The target is Cu-Zn superoxide dismutase, an enzyme that converts superoxide into oxygen and hydrogen peroxide. The binding site consists mostly of loops, with a few strand residues, and mixes hydrophobic, polar and charged side chains. The binder is a nanobody of 113 residues, numbered sequentially rather than by an antibody scheme. All structures and outcomes here come from computer prediction, not from an assay.

The target sequence is: MKCKIIAAIAMLTAASCGYAAEQEVPMNLVSADGKEVSIGKITIQETPYGLLFTPALHSLSEGIHGFHVHEKGNCAPALKDGKPVAALSAGGHFDPKNTGKHLGPWSPDGHLGDLPALFVTHDGKANYPVLAPRLNSLKEIKGRSLMLHAGGDNHHDHPEPLGGGGARMACGIIQ

The starting binder is: QVQLVESGGGLVQPGRSLRLSCAASGYTFGHAYQAWYRQAPGKQRELVASILDEKDIDYADSVKGRFTISRDNGKNTVYLQMNSLKPEDTAVYYCNVNFDVYWGQGTQVTVSS

Backbone model:
């Protein structure tokens, strides 16, 4: 019903409708040779409290995985020291203020793209939503990428850089 | 640390069978993407079999009907049953988990008379 109302003539484009504030991001396992395999999607919704990320993913290892917005909307591999690395074309964690620090989703002094980690249950699925309180609009991350890492995330650059997430395991482009 | 340990390789005569096992330690991967790859001398590594989902099992054309991938989530182990082995199956076989994230060290399979 409300979407019919927001289609108030020529404005059937629900661009100004609250429902246009939701976006699905297809997610793929990624590899150094550029092969990808679909594992589901993440739905992003604008809320009064920040962006809500609701995964519907499968075929993942159980546990906590680092989850971030990466600077570039490109999930292709790229070379590092002459060797291809999965999803390196996505660049680093989204950091428009150039903080240079990995401080988790609540600190204003670190990467804006640092999100709460995703939890994968024993059945290899991720379905539990997380809220990023410092991101308020899909426009802020349009044209970027979502990245799920093999390791976890302690929201700090020590003892391992970037929270210890390590290898880039899955990637999706935020259109 | 996550470690993958392959076992079950060896030298066998054509027409015989082998069963490869890959046991994971340091983490539970029972429902993650799991696969077997192989690399013959001078060749590129190629996919042999994979499990993406319980319904999405894939095989290389050269092994269809002869090889079966399976897993035992309770033992955190993935298997490759290799029947009717041929000399062209000779390769190092690698266990793979989480697509491109974790790789085993490989186990040699040699099929010759």
């Amino acid at each position: 019903m409300k979407c019919k109302i927001i289609a108030a003539i020529a404005m059937l484009t629900a661009a100004s409708c609250g429902y246009a504030a939701e976006q699905e991001v297809p997610m793929n396992l990624v590899s150094a040779d550029g092969k990808e395999v679909s594992i589901g999607k993440i739905t992003i919704q604008e809320t009064p409290y920040g962006l809500l990320f609701t995964p519907a993913l499968h075929s993942l290892s159980e546990g906590i995985h680092g989850f971030h917005v990466h600077e570039k909307g490109n999930c292709a591999p790229a070379l590092k020291d002459g060797k291809p690395v999965a999803a390196l074309s996505a660049g680093g964690h989204f950091d428009p203020k150039n903080t240079g620090k990995h401080l988790g989703p609540w600190s204003p002094d670190g990467h804006l793209g640092d999100l709460p980690a995703l939890f994968v249950t024993h059945d290899g699925k991720a379905n539990y939503p997380v809220l990023a309180p410092r991101l308020n609009s899909l426009k802020e991350i349009k044209g970027r990428s979502l990245m799920l890492h093999a390791g976890g995330d302690n929201h700090h650059d020590h003892p391992e850089p970037l929270g210890g997430g390590g290898a880039r395991m899955a990637c999706g482009i935020i259109q | 640390q996550v470690q993958l340990v392959e076992s079950g390789g060896g030298l066998v005569q054509p027409g015989r069978s082998l069963r490869l096992s890959c046991a994971a330690s340091g983490y539970t991967f029972g429902h993650a993407y799991q696969a077997w790859y192989r690399q013959a001398p001078g060749k590129q590594r190629e996919l042999v079999a994979s499990i993406l989902d319980e319904k999405d099992i894939d095989y290389a054309d050269s092994v269809k009907g002869r090889f079966t991938i399976s897993r035992d989530n309770g033992k955190n182990t993935v298997y490759l049953q290799m029947n009717s082995l041929k000399p062209e199956d000779t390769a190092v076989y690698y266990c793979n988990v989480n697509f491109d994230v974790y790789w085993g060290q490989g186990t040699q399979v040699t099929v010759s008379s």

Each mutant is built on, and compared with, the best design so far, called the incumbent. Replaced residues always belong to the binder, and the residues they contact to the target.

Is arginine in place of both Tyr33 (CDR1) and Asn98 (CDR3) predicted to harm or help the complex? Tyr33 rests on the target's Leu29 and shares a backbone hydrogen bond with Ser59, while Asn98 hydrogen-bonds to Ser61 and touches Met169.

It is very harmful in the model, which finds no reliable pose. Two long, charged side chains probably fit poorly beside leucine and methionine, though either could be responsible.

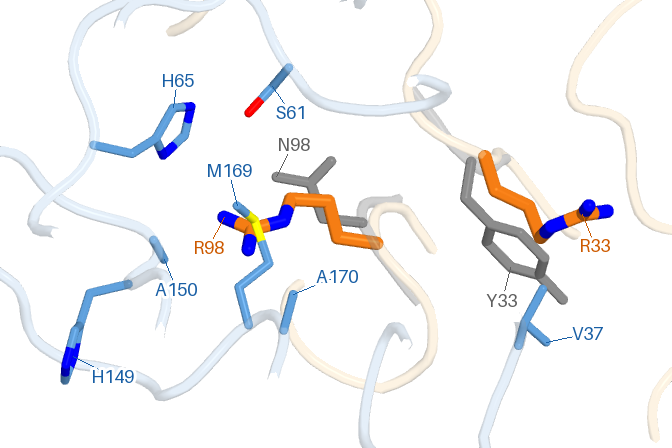
Arginines at binder positions 33 and 98, laid onto the earlier pose near the target's Val37, Ser61 and Met169, with old side chains gray, new ones orange and target residues blue. These views use one predicted model apiece and draw its polar contacts as dashes; a bond that most other predictions lack is treated as absent in the text.

What happens to predicted affinity with histidine in place of Asp53 (CDR2) and threonine in place of Asp100 (CDR3)? Asp53 only grazes the target's Ser59, while Asp100 lies against Ser31 and hydrogen-bonds to the backbone of Ala32.

Predicted affinity falls sharply, and the docking becomes uncertain. Asp100 has more to lose, and shorter, branched threonine may miss its backbone partner.

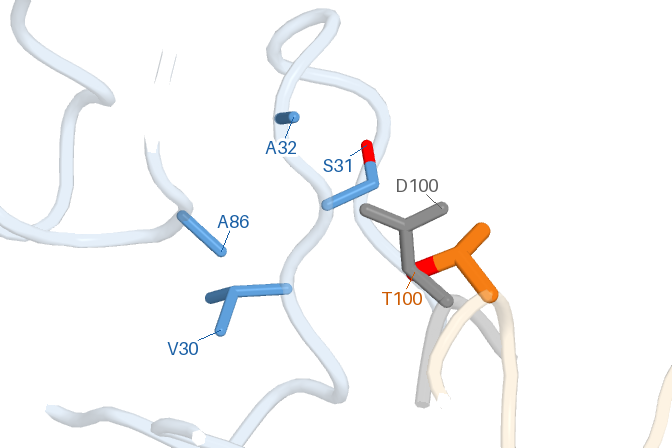
Threonine in place of Asp100, beside the target's Ser31 and Ala32.

Is a mutant with glutamine in place of Tyr27 (CDR1) and leucine in place of Phe99 (CDR3) expected to bind less well than the incumbent? Tyr27 touches the target's Ser61 and hydrogen-bonds to the Glu62 backbone. Phe99 covers Leu29, Val30, Ser31, Lys35, Glu36 and Val37.

No, it is predicted to bind better, and becomes the incumbent. Gln27 hydrogen-bonds to Ser61, Leu99 covers the same patch, and the binder's Tyr33 now reaches Val37. A polar partner may suit the serine, and the patch apparently needs no aromatic ring.

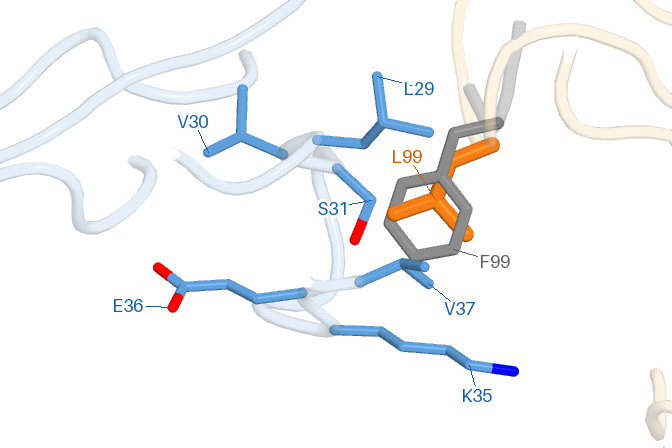
Leucine in place of Phe99, against the target's Leu29 to Ser31 and Lys35 to Val37.

Are asparagine in place of Thr28 (CDR1) and serine in place of Asp53 harmful or helpful to the modelled complex? Thr28 brushes the target's Ser61 and Glu62, and Asp53 now has no lasting contact.

They are helpful, and both are carried forward. Asn28 hydrogen-bonds to Glu62 and His122, as suits an amide that can both donate and accept. Ser53 makes no stable contact, so asparagine is the likelier contributor.

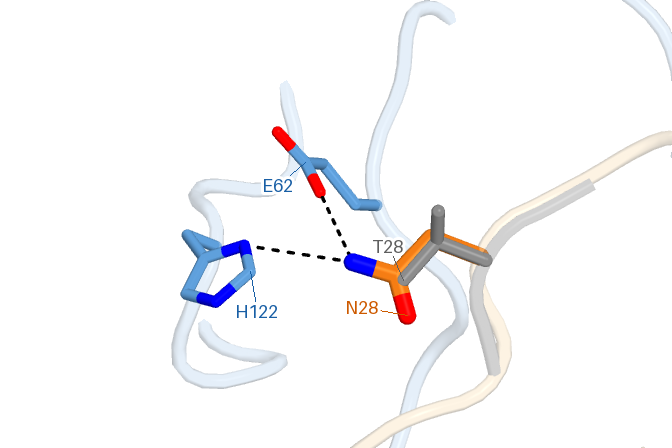
Asparagine in place of Thr28, with the target's Glu62 and His122.

How does computed affinity respond to asparagine in place of Ala32 (CDR1) and phenylalanine in place of both Tyr33 and Leu99? Ala32 sits against the target's Leu60 and Ser61, Tyr33 meets Leu29, Val37 and the Ser59 backbone, and Leu99 covers the patch around Val30.

Computed affinity drops steeply. Asn32 bonds to the Ser61 backbone and both phenylalanines keep their packing, but binder positions 33 and 52 lose their backbone bonds to Ser59, and Asn28 loses Glu62. Phe99 was tolerated earlier, so one suspect is crowding at position 32 that shifts the loops.

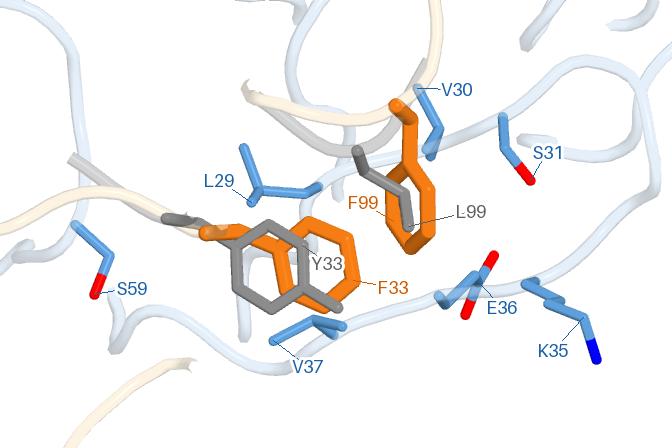
Phenylalanine in place of Leu99 and Tyr33, near the target's Leu29, Val37 and Ser59.

Does the model expect weaker binding with arginine in place of Gly30 (CDR1), valine in place of Leu52 (CDR2) and glutamate in place of Val101 (CDR3)? Gly30 skims the target's Leu60 and His122. Leu52 packs against His58 and Ser59, bonding to the latter through its backbone, and Val101 touches Ala150 and Met169.

Yes, much weaker, with no dependable pose. Glutamate would bring charge to a nonpolar contact, arginine adds bulk and valine shortens the reach, but their effects cannot be separated.

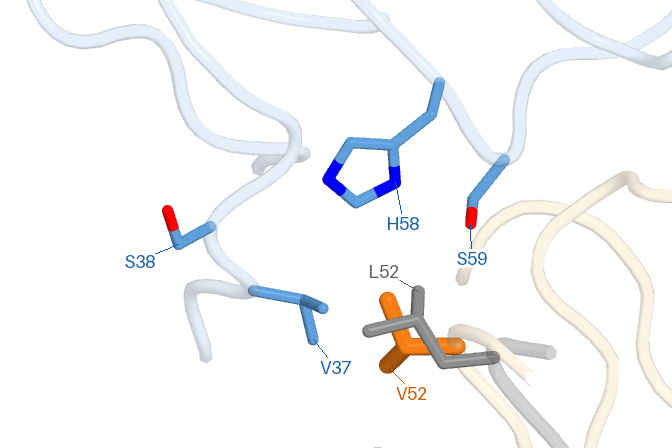
Valine in place of Leu52, near the target's His58 and Ser59.

Do phenylalanine in place of Leu52 and glycine in place of Asp100 harm or help the predicted complex? Leu52 holds the target's His58 and Ser59, while Asp100 touches Ser31 and Ala32 and bonds to the latter's backbone.

They do considerable harm. Phe52 reaches Val37 and Ile39 as well but lacks the backbone bond to Ser59, and Gly100 loses hold of the target. The binder's Ala32 also leaves Leu60, and Tyr33 leaves Val37. Extra packing seemingly cannot make up for these losses.

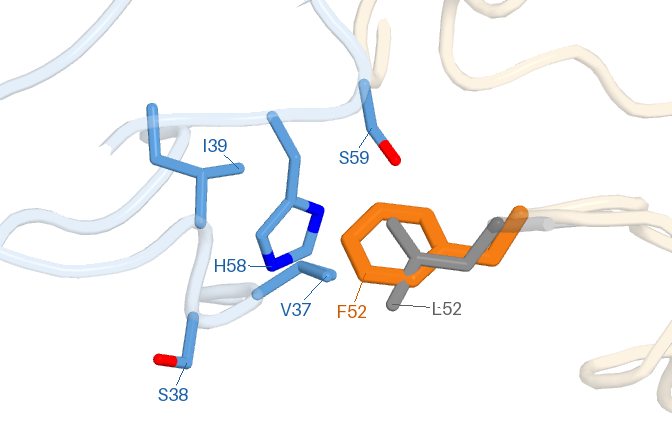
Phenylalanine in place of Leu52, near the target's Val37, Ile39, His58 and Ser59.

What happens to predicted affinity with serine in place of Gly30, tyrosine in place of His31 (CDR1) and leucine in place of Asn98? Gly30 is at the fringe, His31 lies on the target's Asp123, and Asn98 bonds to Ser61 and touches Met169.

Predicted affinity rises, and this mutant takes over as incumbent. Tyr31 spans His122 and Asp123, Leu98 nestles against Leu60 and Met169, and Ser30 stays marginal. Broader ring contact and a better hydrophobic match plausibly outweigh the loss of Ser61 contacts at binder positions 32 and 98.

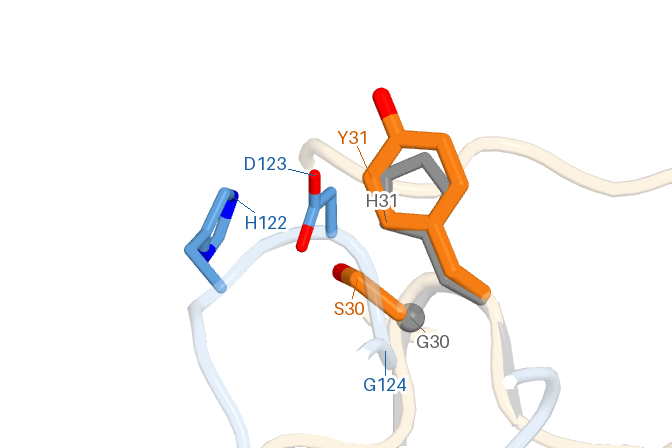
Tyrosine in place of His31 and serine in place of Gly30, beside the target's His122, Asp123 and Gly124.

Is binding predicted to be weaker with tyrosine in place of both Gln27 and Asn28, and threonine in place of Asp100? These residues hydrogen-bond, respectively, to the target's Ser61, to Glu62 and His122, and to the Ala32 backbone.

Yes, far weaker in the prediction, which settles on no trustworthy pose. Tyr27 was workable in the starting binder, so suspicion falls more on a bulky ring at 28 or on Thr100.

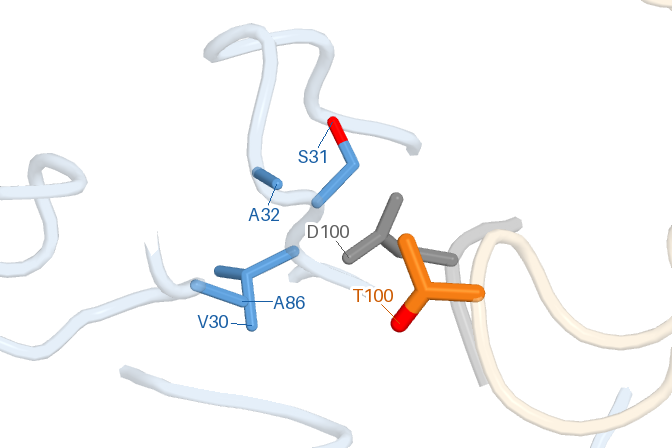
Threonine in place of Asp100, near the target's Val30, Ser31 and Ala32.

Is the modelled complex harmed or helped by serine in place of Tyr31, valine in place of Leu98 and lysine in place of Tyr102 (CDR3)? Tyr31 covers the target's His122 and Asp123, Leu98 meets Leu60 and Met169, and Tyr102 grazes Ala150.

It is badly harmed, although the binder's Gln27 gains a bond to the Glu62 backbone. Position 31 keeps only Asp123, Val98 trades Leu60 for Leu29, and Lys102 finds no regular partner. The smaller side chains at 31 and 98 probably fill their spaces less well.

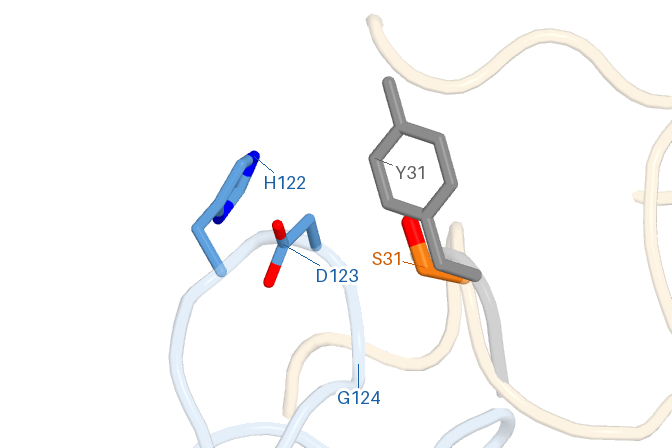
Serine in place of Tyr31, by the target's His122 and Asp123.

Where does expected affinity go with phenylalanine in place of Tyr31 and leucine in place of Ala32? Tyr31 lies across the target's His122 and Asp123, and Ala32 touches Leu60.

Expected affinity falls a long way. Phe31 loses His122, and although Leu32 touches Ser59, Leu60 and Ser61, the binder's Gln27 and Asn28 lose their hydrogen bonds. As with asparagine, a larger residue at 32 may displace CDR1, though the missing tyrosine hydroxyl could matter too.

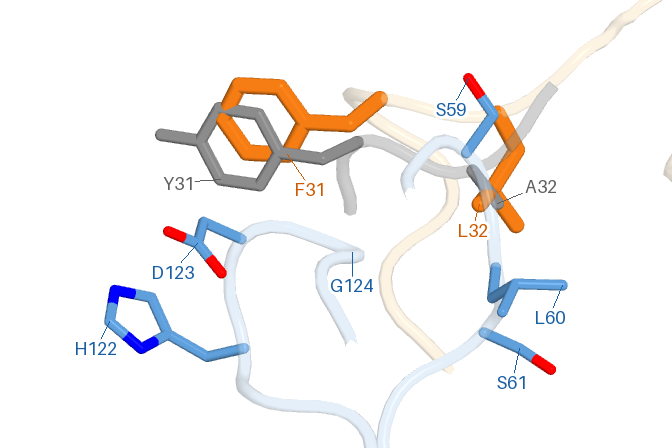
Phenylalanine in place of Tyr31 and leucine in place of Ala32, near the target's Ser59 to Ser61, His122 and Asp123.

Should a mutant with isoleucine in place of Gln27, phenylalanine in place of Ser30 and tryptophan in place of Tyr31 bind less well? Gln27 bonds to the target's Ser61, Ser30 is peripheral, and Tyr31 meets His122 and Asp123.

Yes, it is predicted to bind less well. Ile27 touches Ser61 without a hydrogen bond, Phe30 makes no consistent contact, and Trp31 reaches only Asp123. Hydrophobic bulk seems a poor exchange on this polar surface.

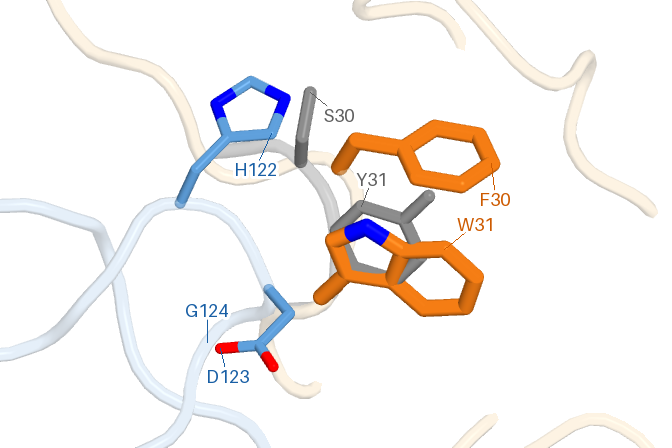
Tryptophan in place of Tyr31 and phenylalanine in place of Ser30, near the target's His122 to Gly124.

Are glycine in place of Asn28 and alanine in place of Leu99 predicted to harm or help? Asn28 bonds to the target's Glu62 and His122, and Leu99 covers Leu29 to Ser31 and Lys35 to Val37.

They harm the modelled complex. Gly28 manages a backbone bond with Glu62 but loses His122, and the binder's Gln27 no longer bonds to Ser61. Ala99 retains only Leu29, presumably because a methyl group cannot span the patch.

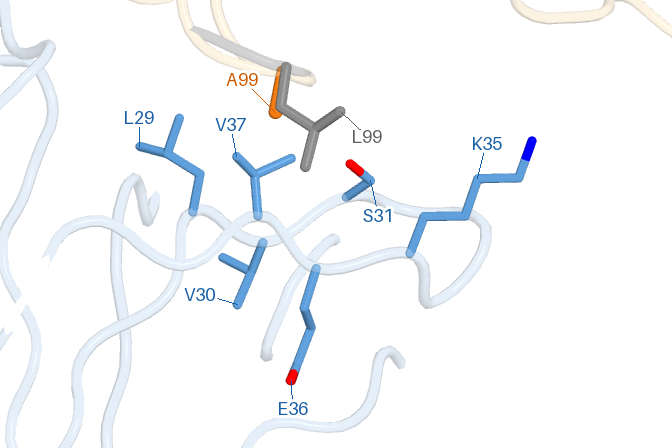
Alanine in place of Leu99, facing the target's Leu29 to Ser31 and Lys35 to Val37.

What becomes of computed affinity with histidine in place of Leu52 and tryptophan in place of Tyr102? Leu52 lies against the target's His58 and Ser59, with a backbone bond to the serine, and Tyr102 hardly reaches Ala150.

Computed affinity falls. His52 touches and bonds to Ser59 but gives up His58, and Trp102 stays largely clear of the target. The binder's Asn28 also loses His122, and Ala32 loses Leu60, suggesting that leucine helps seat the neighboring loop.

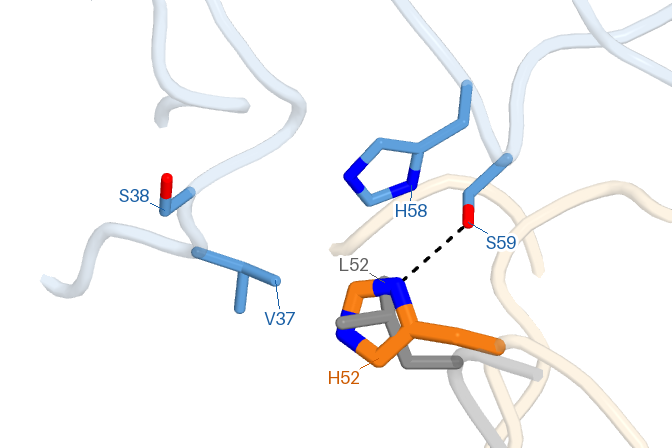
Histidine in place of Leu52, beside the target's His58 and Ser59.

Is weaker binding predicted with methionine in place of Phe29 (CDR1), lysine in place of Leu98 and proline in place of Tyr102? Phe29 rests on the target's Ser61, Leu98 on Leu60 and Met169, and Tyr102 just brushes Ala150.

Yes, the predicted loss is large, and no convincing pose emerges. Lysine, like arginine earlier, would put charge among hydrophobic residues, though proline or the lost Phe29 ring might also distort the loops.

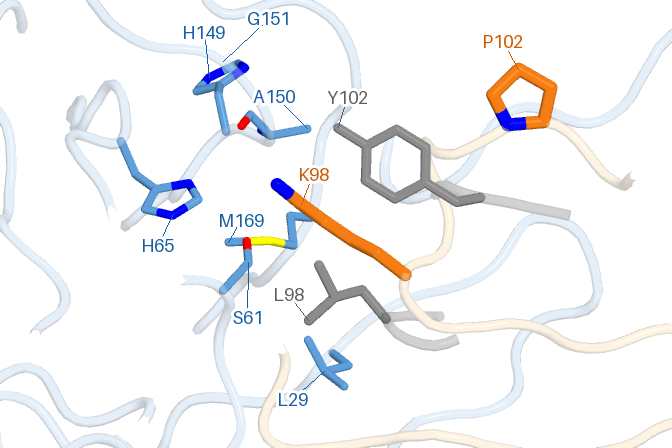
Lysine in place of Leu98 and proline in place of Tyr102, laid onto the earlier pose near the target's Leu29, Ala150 and Met169.

The incumbent therefore stands as the best design, with Gln27, Asn28, Ser30, Tyr31, Ser53, Leu98 and Leu99 carried forward. Its interface is confidently modelled, and it is predicted to bind far better than the starting binder.

Its sequence is: QVQLVESGGGLVQPGRSLRLSCAASGQNFSYAYQAWYRQAPGKQRELVASILSEKDIDYADSVKGRFTISRDNGKNTVYLQMNSLKPEDTAVYYCNVLLDVYWGQGTQVTVSS

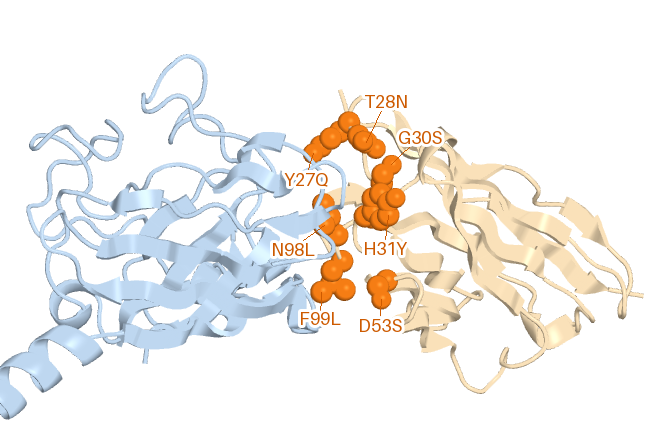
The whole final complex, with the target pale blue, the binder pale orange and side chains that differ from the start as orange spheres.

Because replacements always came in groups, preferences at single positions are inferences. On the target's polar side, the predictions favor binder amides: Gln27 for Ser61, and Asn28 for Glu62 and His122. Phe29 also rests on Ser61, and tyrosine is the only residue tried at 31 that packs against both His122 and Asp123. In the middle, they favor a small Ala32 against Leu60, with Tyr33 and Leu52 making backbone bonds to Ser59.

In CDR3 they favor aliphatic side chains: Leu98 against the target's Leu60 and Met169, Leu99 across the patch containing Leu29 and Val37, and Val101 against Ala150 and Met169. Beside these, Asp100 bonds to the backbone of the target's Ala32. Binder positions 30, 53 and 102 offer little direct contact. The predictions argue against charge at 33, 98 or 101, bulk at 32, shrinking 31 or 99, replacing Leu52 or Asp100, and gaining packing at the cost of established hydrogen bonds to Ser59, Glu62 and His122.